An aspartate on a β-strand, lying beside a patch of valines, marks the site on this TIGR03067 domain-containing protein from Spirochaetia, and acidic loops border the same surface. The binder is a 119-residue nanobody. All structures, and all verdicts on whether binding rises, falls or holds, are computed rather than measured.

Target sequence: MGGGPQSDQETPLVPVPESLEERYLGHWSQGEDSECSISLIIERNDAGELTFRLSGARTAVSGHANATEQWIYLDEVASANFDASAGVLVFRNQGGPDNEPAISECDEKVIVLVPGKR

Starting nanobody: EVQLVESGGGVVQPGGSLRLSCAASGSTEDILVMAWYRQAPGKQRELVALINSKNKTYSADSVKGRFTISRVNAKDTVYLQMNSLRPEDTALYYCYMIALYPDDFYFYWGQGTLVTVSS

Predicted structure:
Amino acid sequence: MGGGPQSDQETPLVPVPESLEERYLGHWSQGEDSECSISLIIERNDAGELTFRLSGARTAVSGHANATEQWIYLDEVASANFDASAGVLVFRNQGGPDNEPAISECDEKVIVLVPGKR
Amino acid sequence: EVQLVESGGGVVQPGGSLRLSCAASGSTEDILVMAWYRQAPGKQRELVALINSKNKTYSADSVKGRFTISRVNAKDTVYLQMNSLRPEDTALYYCYMIALYPDDFYFYWGQGTLVTVSS
């Protein structure tokens, strides 16, 4: 149950997994959409901890991230699921306890983020 | 259980057009995203186009202006209209779907439909 292919016997659709945190590093974006545009940057700070910067047209928030094999948690702001077979982050745009959107200018519950060149 | 069935692949000359379709069958779920990926021989699978539940779309730079993703009112079928096809568009094209069931994402792949663009 959950993301990804059913069986270990299938030919891998993506490379063999890297370290848990390495898969999340970099720039992730929804492409250029004037109504809803999201940029998520996952980096390490000087102490080696995962951090994030999440930006929309009117929203900017940063903080610490906590990664598992399948999920990255962006403080209490948001979470995203990593689908290794598709190479994307599936960003859950459901905010904190009141289900308020993490990026309020986007009304989608889920936003697919692809690796960005920038 | 949901199954994705692609169709519409075939052989076409450069400059031609094809329309791929993907139908989702099985249990009704909250379908959040449907997308097309492709994998050419010797290359990694890449996202081609995506459409979400609000009919917002994304297309990879390599296909912008040539490929259009759309879906019908039933929300269980997605199309990829491919125009001005080039030999580098030759690939196995996969349908991909993301569904949300209470607190978990479910990811589904089709088995693929082959598109060959050659003179």

Numbering runs sequentially along each chain, not by an antibody scheme, and residues are the binder's unless marked as the target's. Initially, Leu32, Val33, Leu50, Ile98, Phe105 and Phe107 cover target Val90, Val110 and Val112. Tyr96 hydrogen-bonds to the strand aspartate, target Asp83, while Lys54 and Lys56 pair with the acidic loops.

In round 1, the sequence containing Y58L/F107L is predicted to bind about as tightly as the starting design, which remains the current lead. In CDR2, position 58 moves from target Gly31 to Val114. In CDR3, the smaller Leu107 keeps target Asp83 but loses Asn81 and Val90, and the nanobody shifts. A gain at one site may offset a loss at the other.

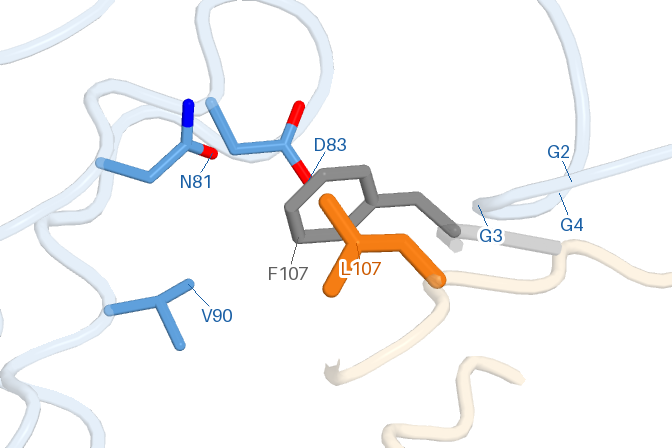
F107L, with the old side chain gray, the new one orange and target residues, including Asn81, Asp83 and Val90, blue. Each close-up shows one of several predicted models, with close polar atoms joined by dashes; some don't hold up in repeat predictions, and the text doesn't count them.

Computationally, the binder carrying Y96I/L100K in round 2 compares very unfavorably with the current lead. No reliable binding geometry emerges. Isoleucine cannot reproduce the hydrogen bond from Tyr96 to target Asp83, and lysine brings positive charge where Leu100 grazed target Arg92. Either CDR3 substitution could be responsible.

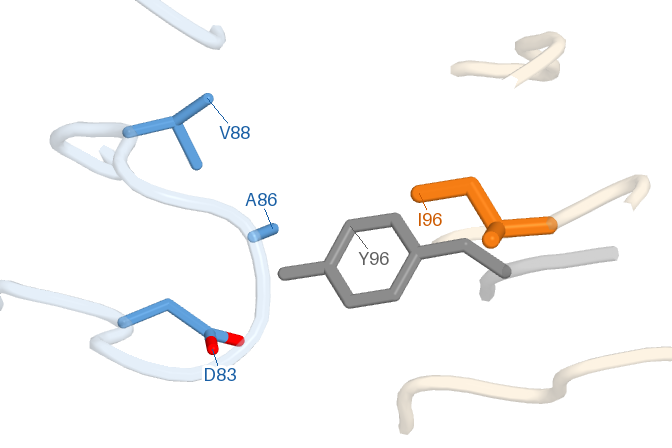
Y96I beside target Asp83, Ala86 and Val88.

Against the current lead, F107L alone in round 3 is predicted to leave a poorer binder. Phe107 spans target Asn81, Asp83 and Val90, whereas the leucine variant cannot be placed with confidence. This suggests that Y58L compensates for it in round 1.

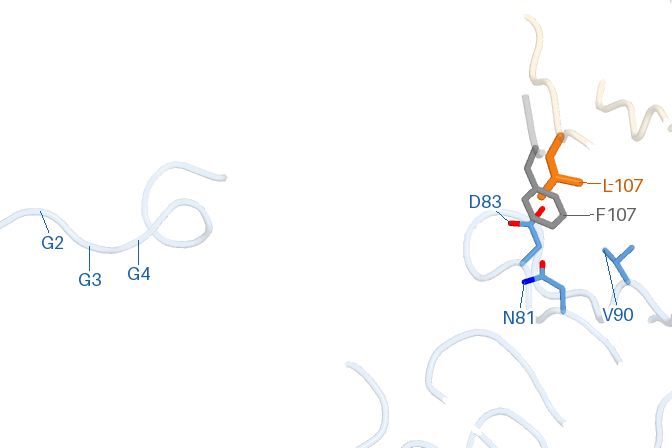
F107L beside target Asn81, Asp83 and Val90.

In the L50I/L100Y variant of round 4, the modeled interaction is preserved, and the lead stands. Ile50 in CDR2 rests on target Val112 as leucine did, and Tyr100 still only brushes target Arg92. Phe105 loses its contact with that arginine at no evident net cost.

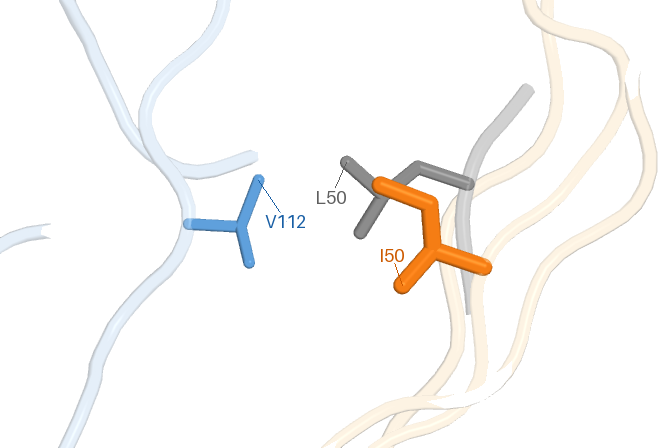
L50I beside target Val112.

When L50V is modeled in round 5, the complex is greatly destabilized. Its arrangement becomes uncertain. Since leucine and isoleucine both reach target Val112, valine, one carbon smaller, may be too short to fill this hydrophobic space.

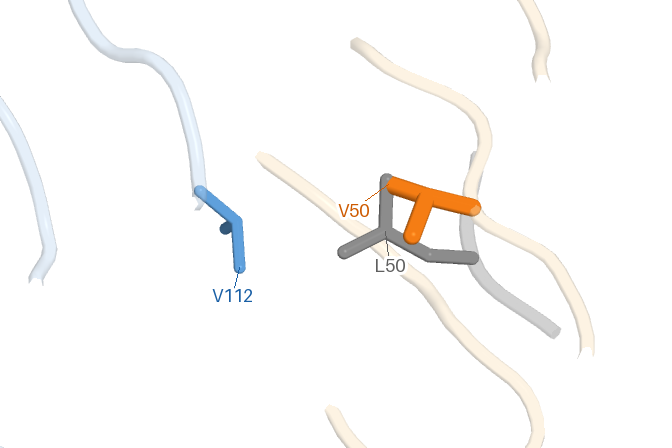
L50V beside target Val112.

As a variant of the current lead, Y58L/I98M in round 6 is predicted to be a much weaker binder. Tyr58 lay against target Gly31 and Ile98 against target Val90, but their replacements have no dependable placement. Because Y58L is tolerated in round 1, suspicion falls on the long, flexible methionine, although it is not tested alone.

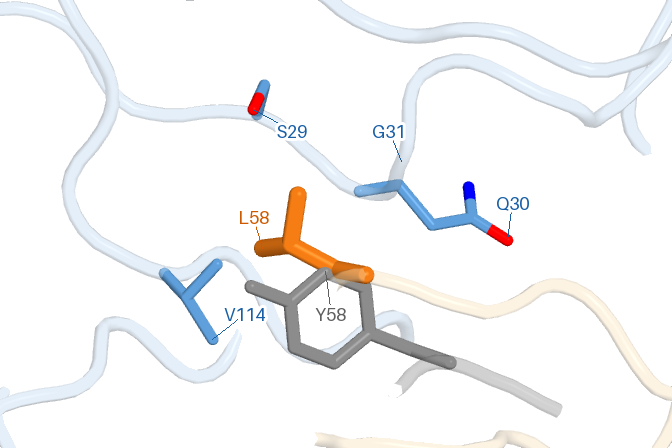
Y58L near target Gln30, Gly31 and Val114.

In round 7, the sequence containing F107N is expected to bind with about unchanged tightness and is not kept. Asn107 trades the ring's broad packing for a hydrogen bond to target Asp83, while Phe105 loses target Trp71 and Val110. That bond, which a leucine side chain cannot make, may explain why asparagine is better tolerated.

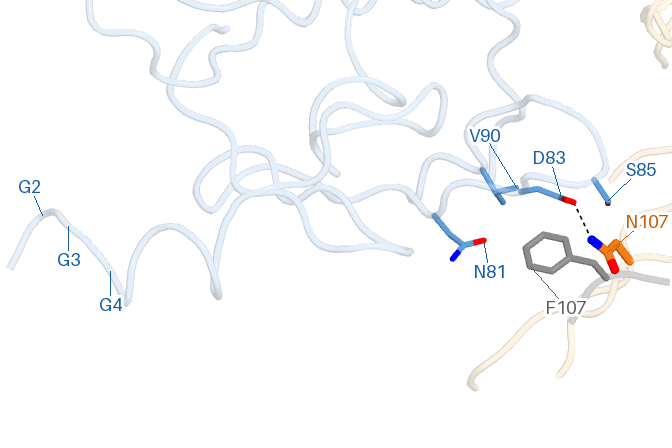
F107N near target Asn81, Asp83, Ser85 and Val90.

Computationally, the binder carrying I98S in round 8 fares far worse than the current lead. A small polar side chain replaces the one covering target Val90, and no convincing complex results. Hydrophobic bulk here probably supports the interface, the shape of CDR3 or both.

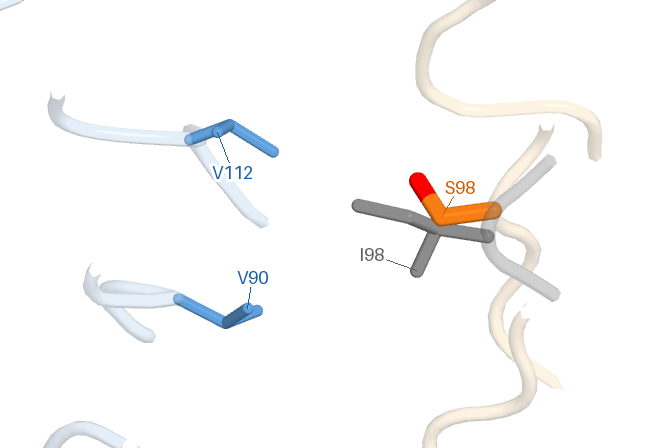
I98S near target Val90 and Val112.

Y106R, in round 9, is predicted to leave binding essentially unchanged, so the lead stays. The nanobody shifts, but neither tyrosine nor arginine holds a lasting contact with the target, which may account for the tolerance at this CDR3 position.

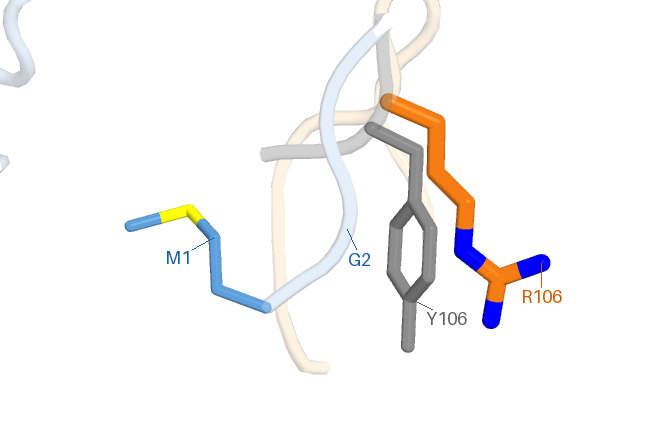
Y106R with target Met1 and Gly2.

In the Y96H/D103W variant of round 10, the computed interaction is weakened. The new contacts cannot be assigned reliably. The shorter histidine may fail to reach target Asp83, or the bulky tryptophan may disturb the CDR3 backbone where Asp103 hydrogen-bonds to target Arg92.

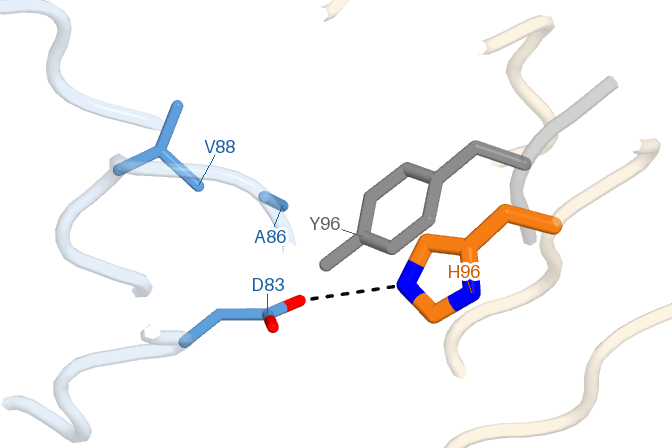
Y96H beside target Asp83, Ala86 and Val88.

When V33T is modeled in round 11, the complex is stabilized, and this variant becomes the current lead. Threonine, similar in shape to valine but bearing a hydroxyl, keeps the CDR1 contact with target Val112. Elsewhere, Leu47, Lys54 and Lys56 gain packing against target Val114, Glu108 and Asp33, respectively, while Ile98 leaves target Val90. The local contact does not explain the benefit, which may be indirect.

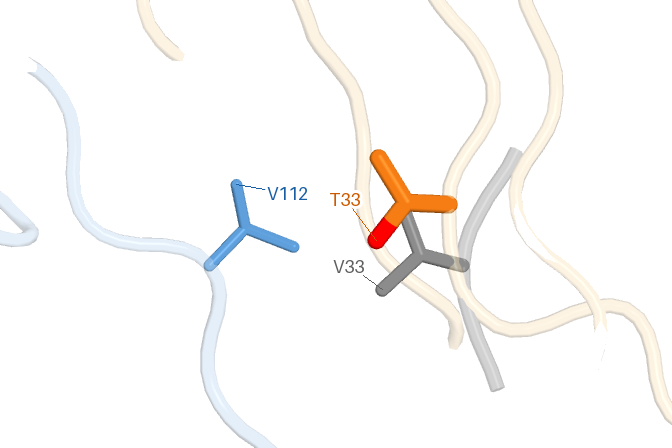
V33T beside target Val112.

As a variant of that lead, L32V/F105L in round 12 is a stronger predicted binder and is carried forward. Both smaller side chains keep their partners: target Val110 for Val32, and target Trp71, Asn81, Val90, Arg92 and Val110 for Leu105. Tyr96, Ile98 and Leu100 gain packing on target Asp83, Val90 and Val110, respectively, although Leu47 loses target Val114 and Lys56 loses a salt bridge to target Asp33. Reduced bulk may let CDR3 settle closer, but neither substitution can be credited alone.

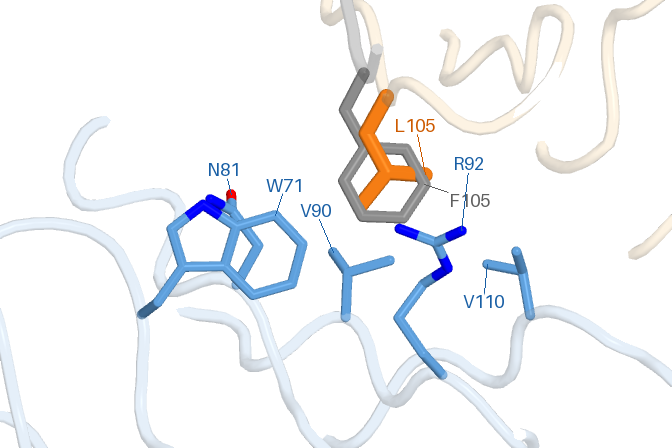
F105L among target Trp71, Asn81, Val90, Arg92 and Val110.

In round 13, the sequence containing N52V/Y96L is predicted to bind far more loosely. Position 52 only skims target Gln30 and Glu108, before and after. Leu96, however, forfeits the hydrogen bond and packing with target Asp83 and scarcely reaches target Ala86. Lys54 also loses target Asp107 and Glu108, and Ile98 loses target Val90. Removal of the tyrosine seems the likelier cause.

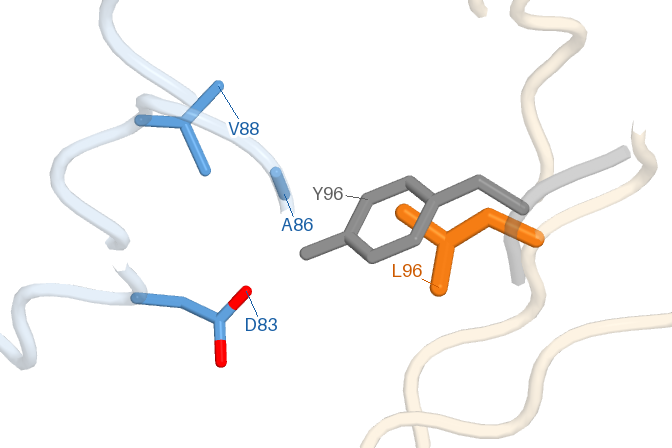
Y96L beside target Asp83, Ala86 and Val88.

Computationally, the binder carrying K54R/Y58H in round 14 compares favorably with the current lead and replaces it. Lys54 formed a salt bridge with target Asp107, whereas Arg54 packs and pairs with target Asp33, Glu35 and Glu108. Its broad guanidinium group plausibly suits such clustered carboxylates, though His58, which retains the tyrosine's contact with target Val114, may contribute. As the nanobody shifts, Asn52 gains hydrogen bonds to target Gln30 and Asp33, Leu47 regains target Val114, and CDR3 gives up some packing.

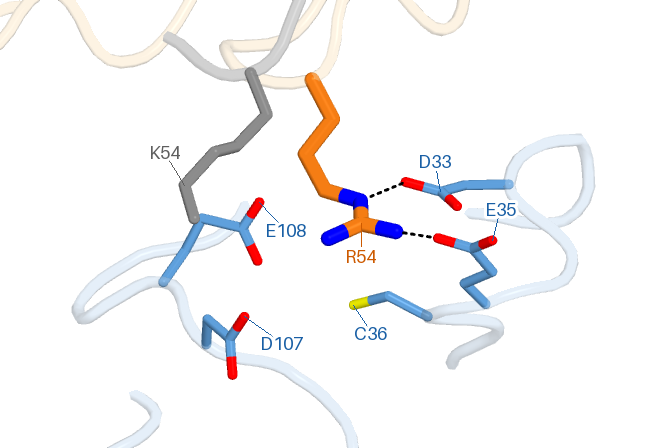
K54R among target Asp33, Glu35, Asp107 and Glu108.

Against the new lead, T57I/L100F in round 15 is predicted to leave a poorer binder. Ile57 loses the threonine's glancing contact with target Glu32, while Phe100 adds target Arg92 to the Lys109 and Val110 that leucine already touched. Asn52 loses its hydrogen bonds and Arg54 its salt bridge to target Asp33, suggesting a disturbed CDR2.

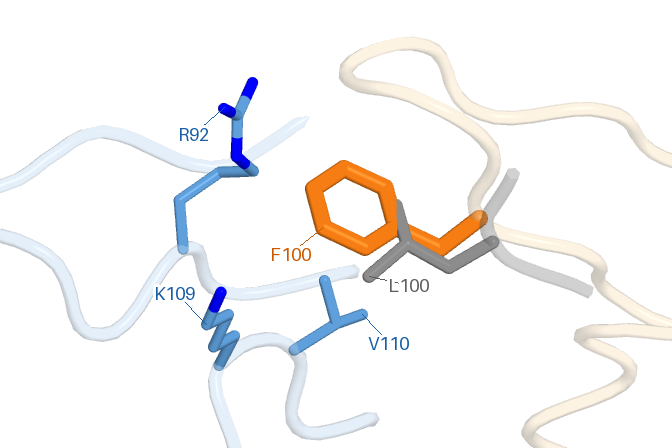
L100F beside target Arg92, Lys109 and Val110.

With L100F alone, in round 16, the modeled interaction is preserved, and the substitution is not adopted. Phe100 again reaches target Arg92, but Asp103 and Leu105 lose their contacts with it. Leu105 gains target Trp71, while Val32 loses target Val110. This even exchange implicates T57I, alone or in combination, in the preceding decline.

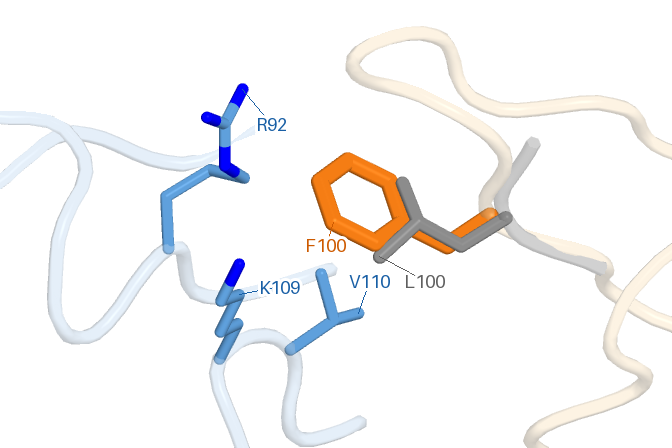
L100F with target Arg92, Lys109 and Val110.

When R54E/P102V is modeled in round 17, the complex is destabilized. Glu54 replaces the arginine's salt bridges with a like charge near target Glu108, and Val102 loses the proline's faint contact with target Lys109. The nanobody shifts, parting Asn52 from target Asp33 and Leu100 from target Lys109. Charge reversal is the probable cause, although removing proline could also loosen CDR3.

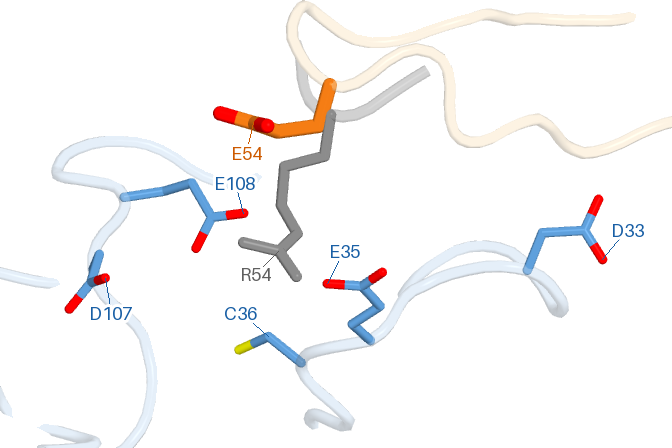
R54E among target Asp33, Glu35, Asp107 and Glu108.

The best design overall is the lead from round 14, carrying L32V/V33T/K54R/Y58H/F105L. It is predicted to bind far better than the starting nanobody, and its interface is modeled with confidence.

Final nanobody: EVQLVESGGGVVQPGGSLRLSCAASGSTEDIVTMAWYRQAPGKQRELVALINSRNKTHSADSVKGRFTISRVNAKDTVYLQMNSLRPEDTALYYCYMIALYPDDLYFYWGQGTLVTVSS

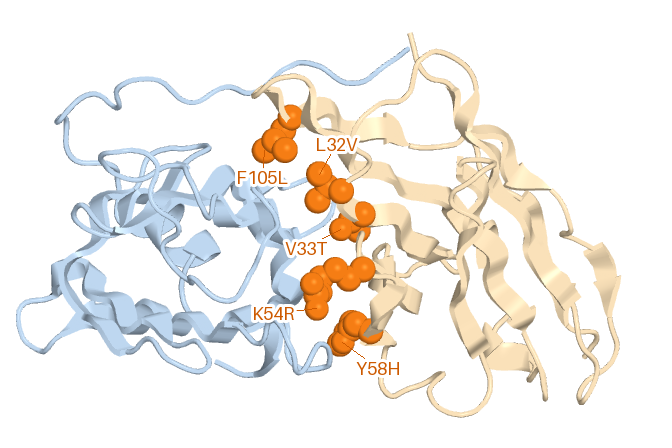
The final complex, with the target pale blue, the binder pale orange and side chains that differ from the start as orange spheres.

The predictions favor a binder that covers the target's valines with moderately sized side chains and meets the surrounding acids with polar or positive ones. Val32, Leu100 and Leu105 cover target Val110, Thr33 meets target Val112, and Leu47 and His58 meet target Val114. The acidic loops appear best served by arginine at 54, supported by hydrogen bonds from Asn52. Target Asp83 favors tyrosine at 96 and either phenylalanine or asparagine at 107, while framework Tyr37, Arg45 and Trp109 hydrogen-bond to the target's Ser85–Ala86 loop.

The predictions disfavor valine at 50, serine at 98 and leucine alone at 107. On evidence from paired substitutions, they also argue against replacing Tyr96, putting isoleucine at 57 or bringing negative charge to position 54.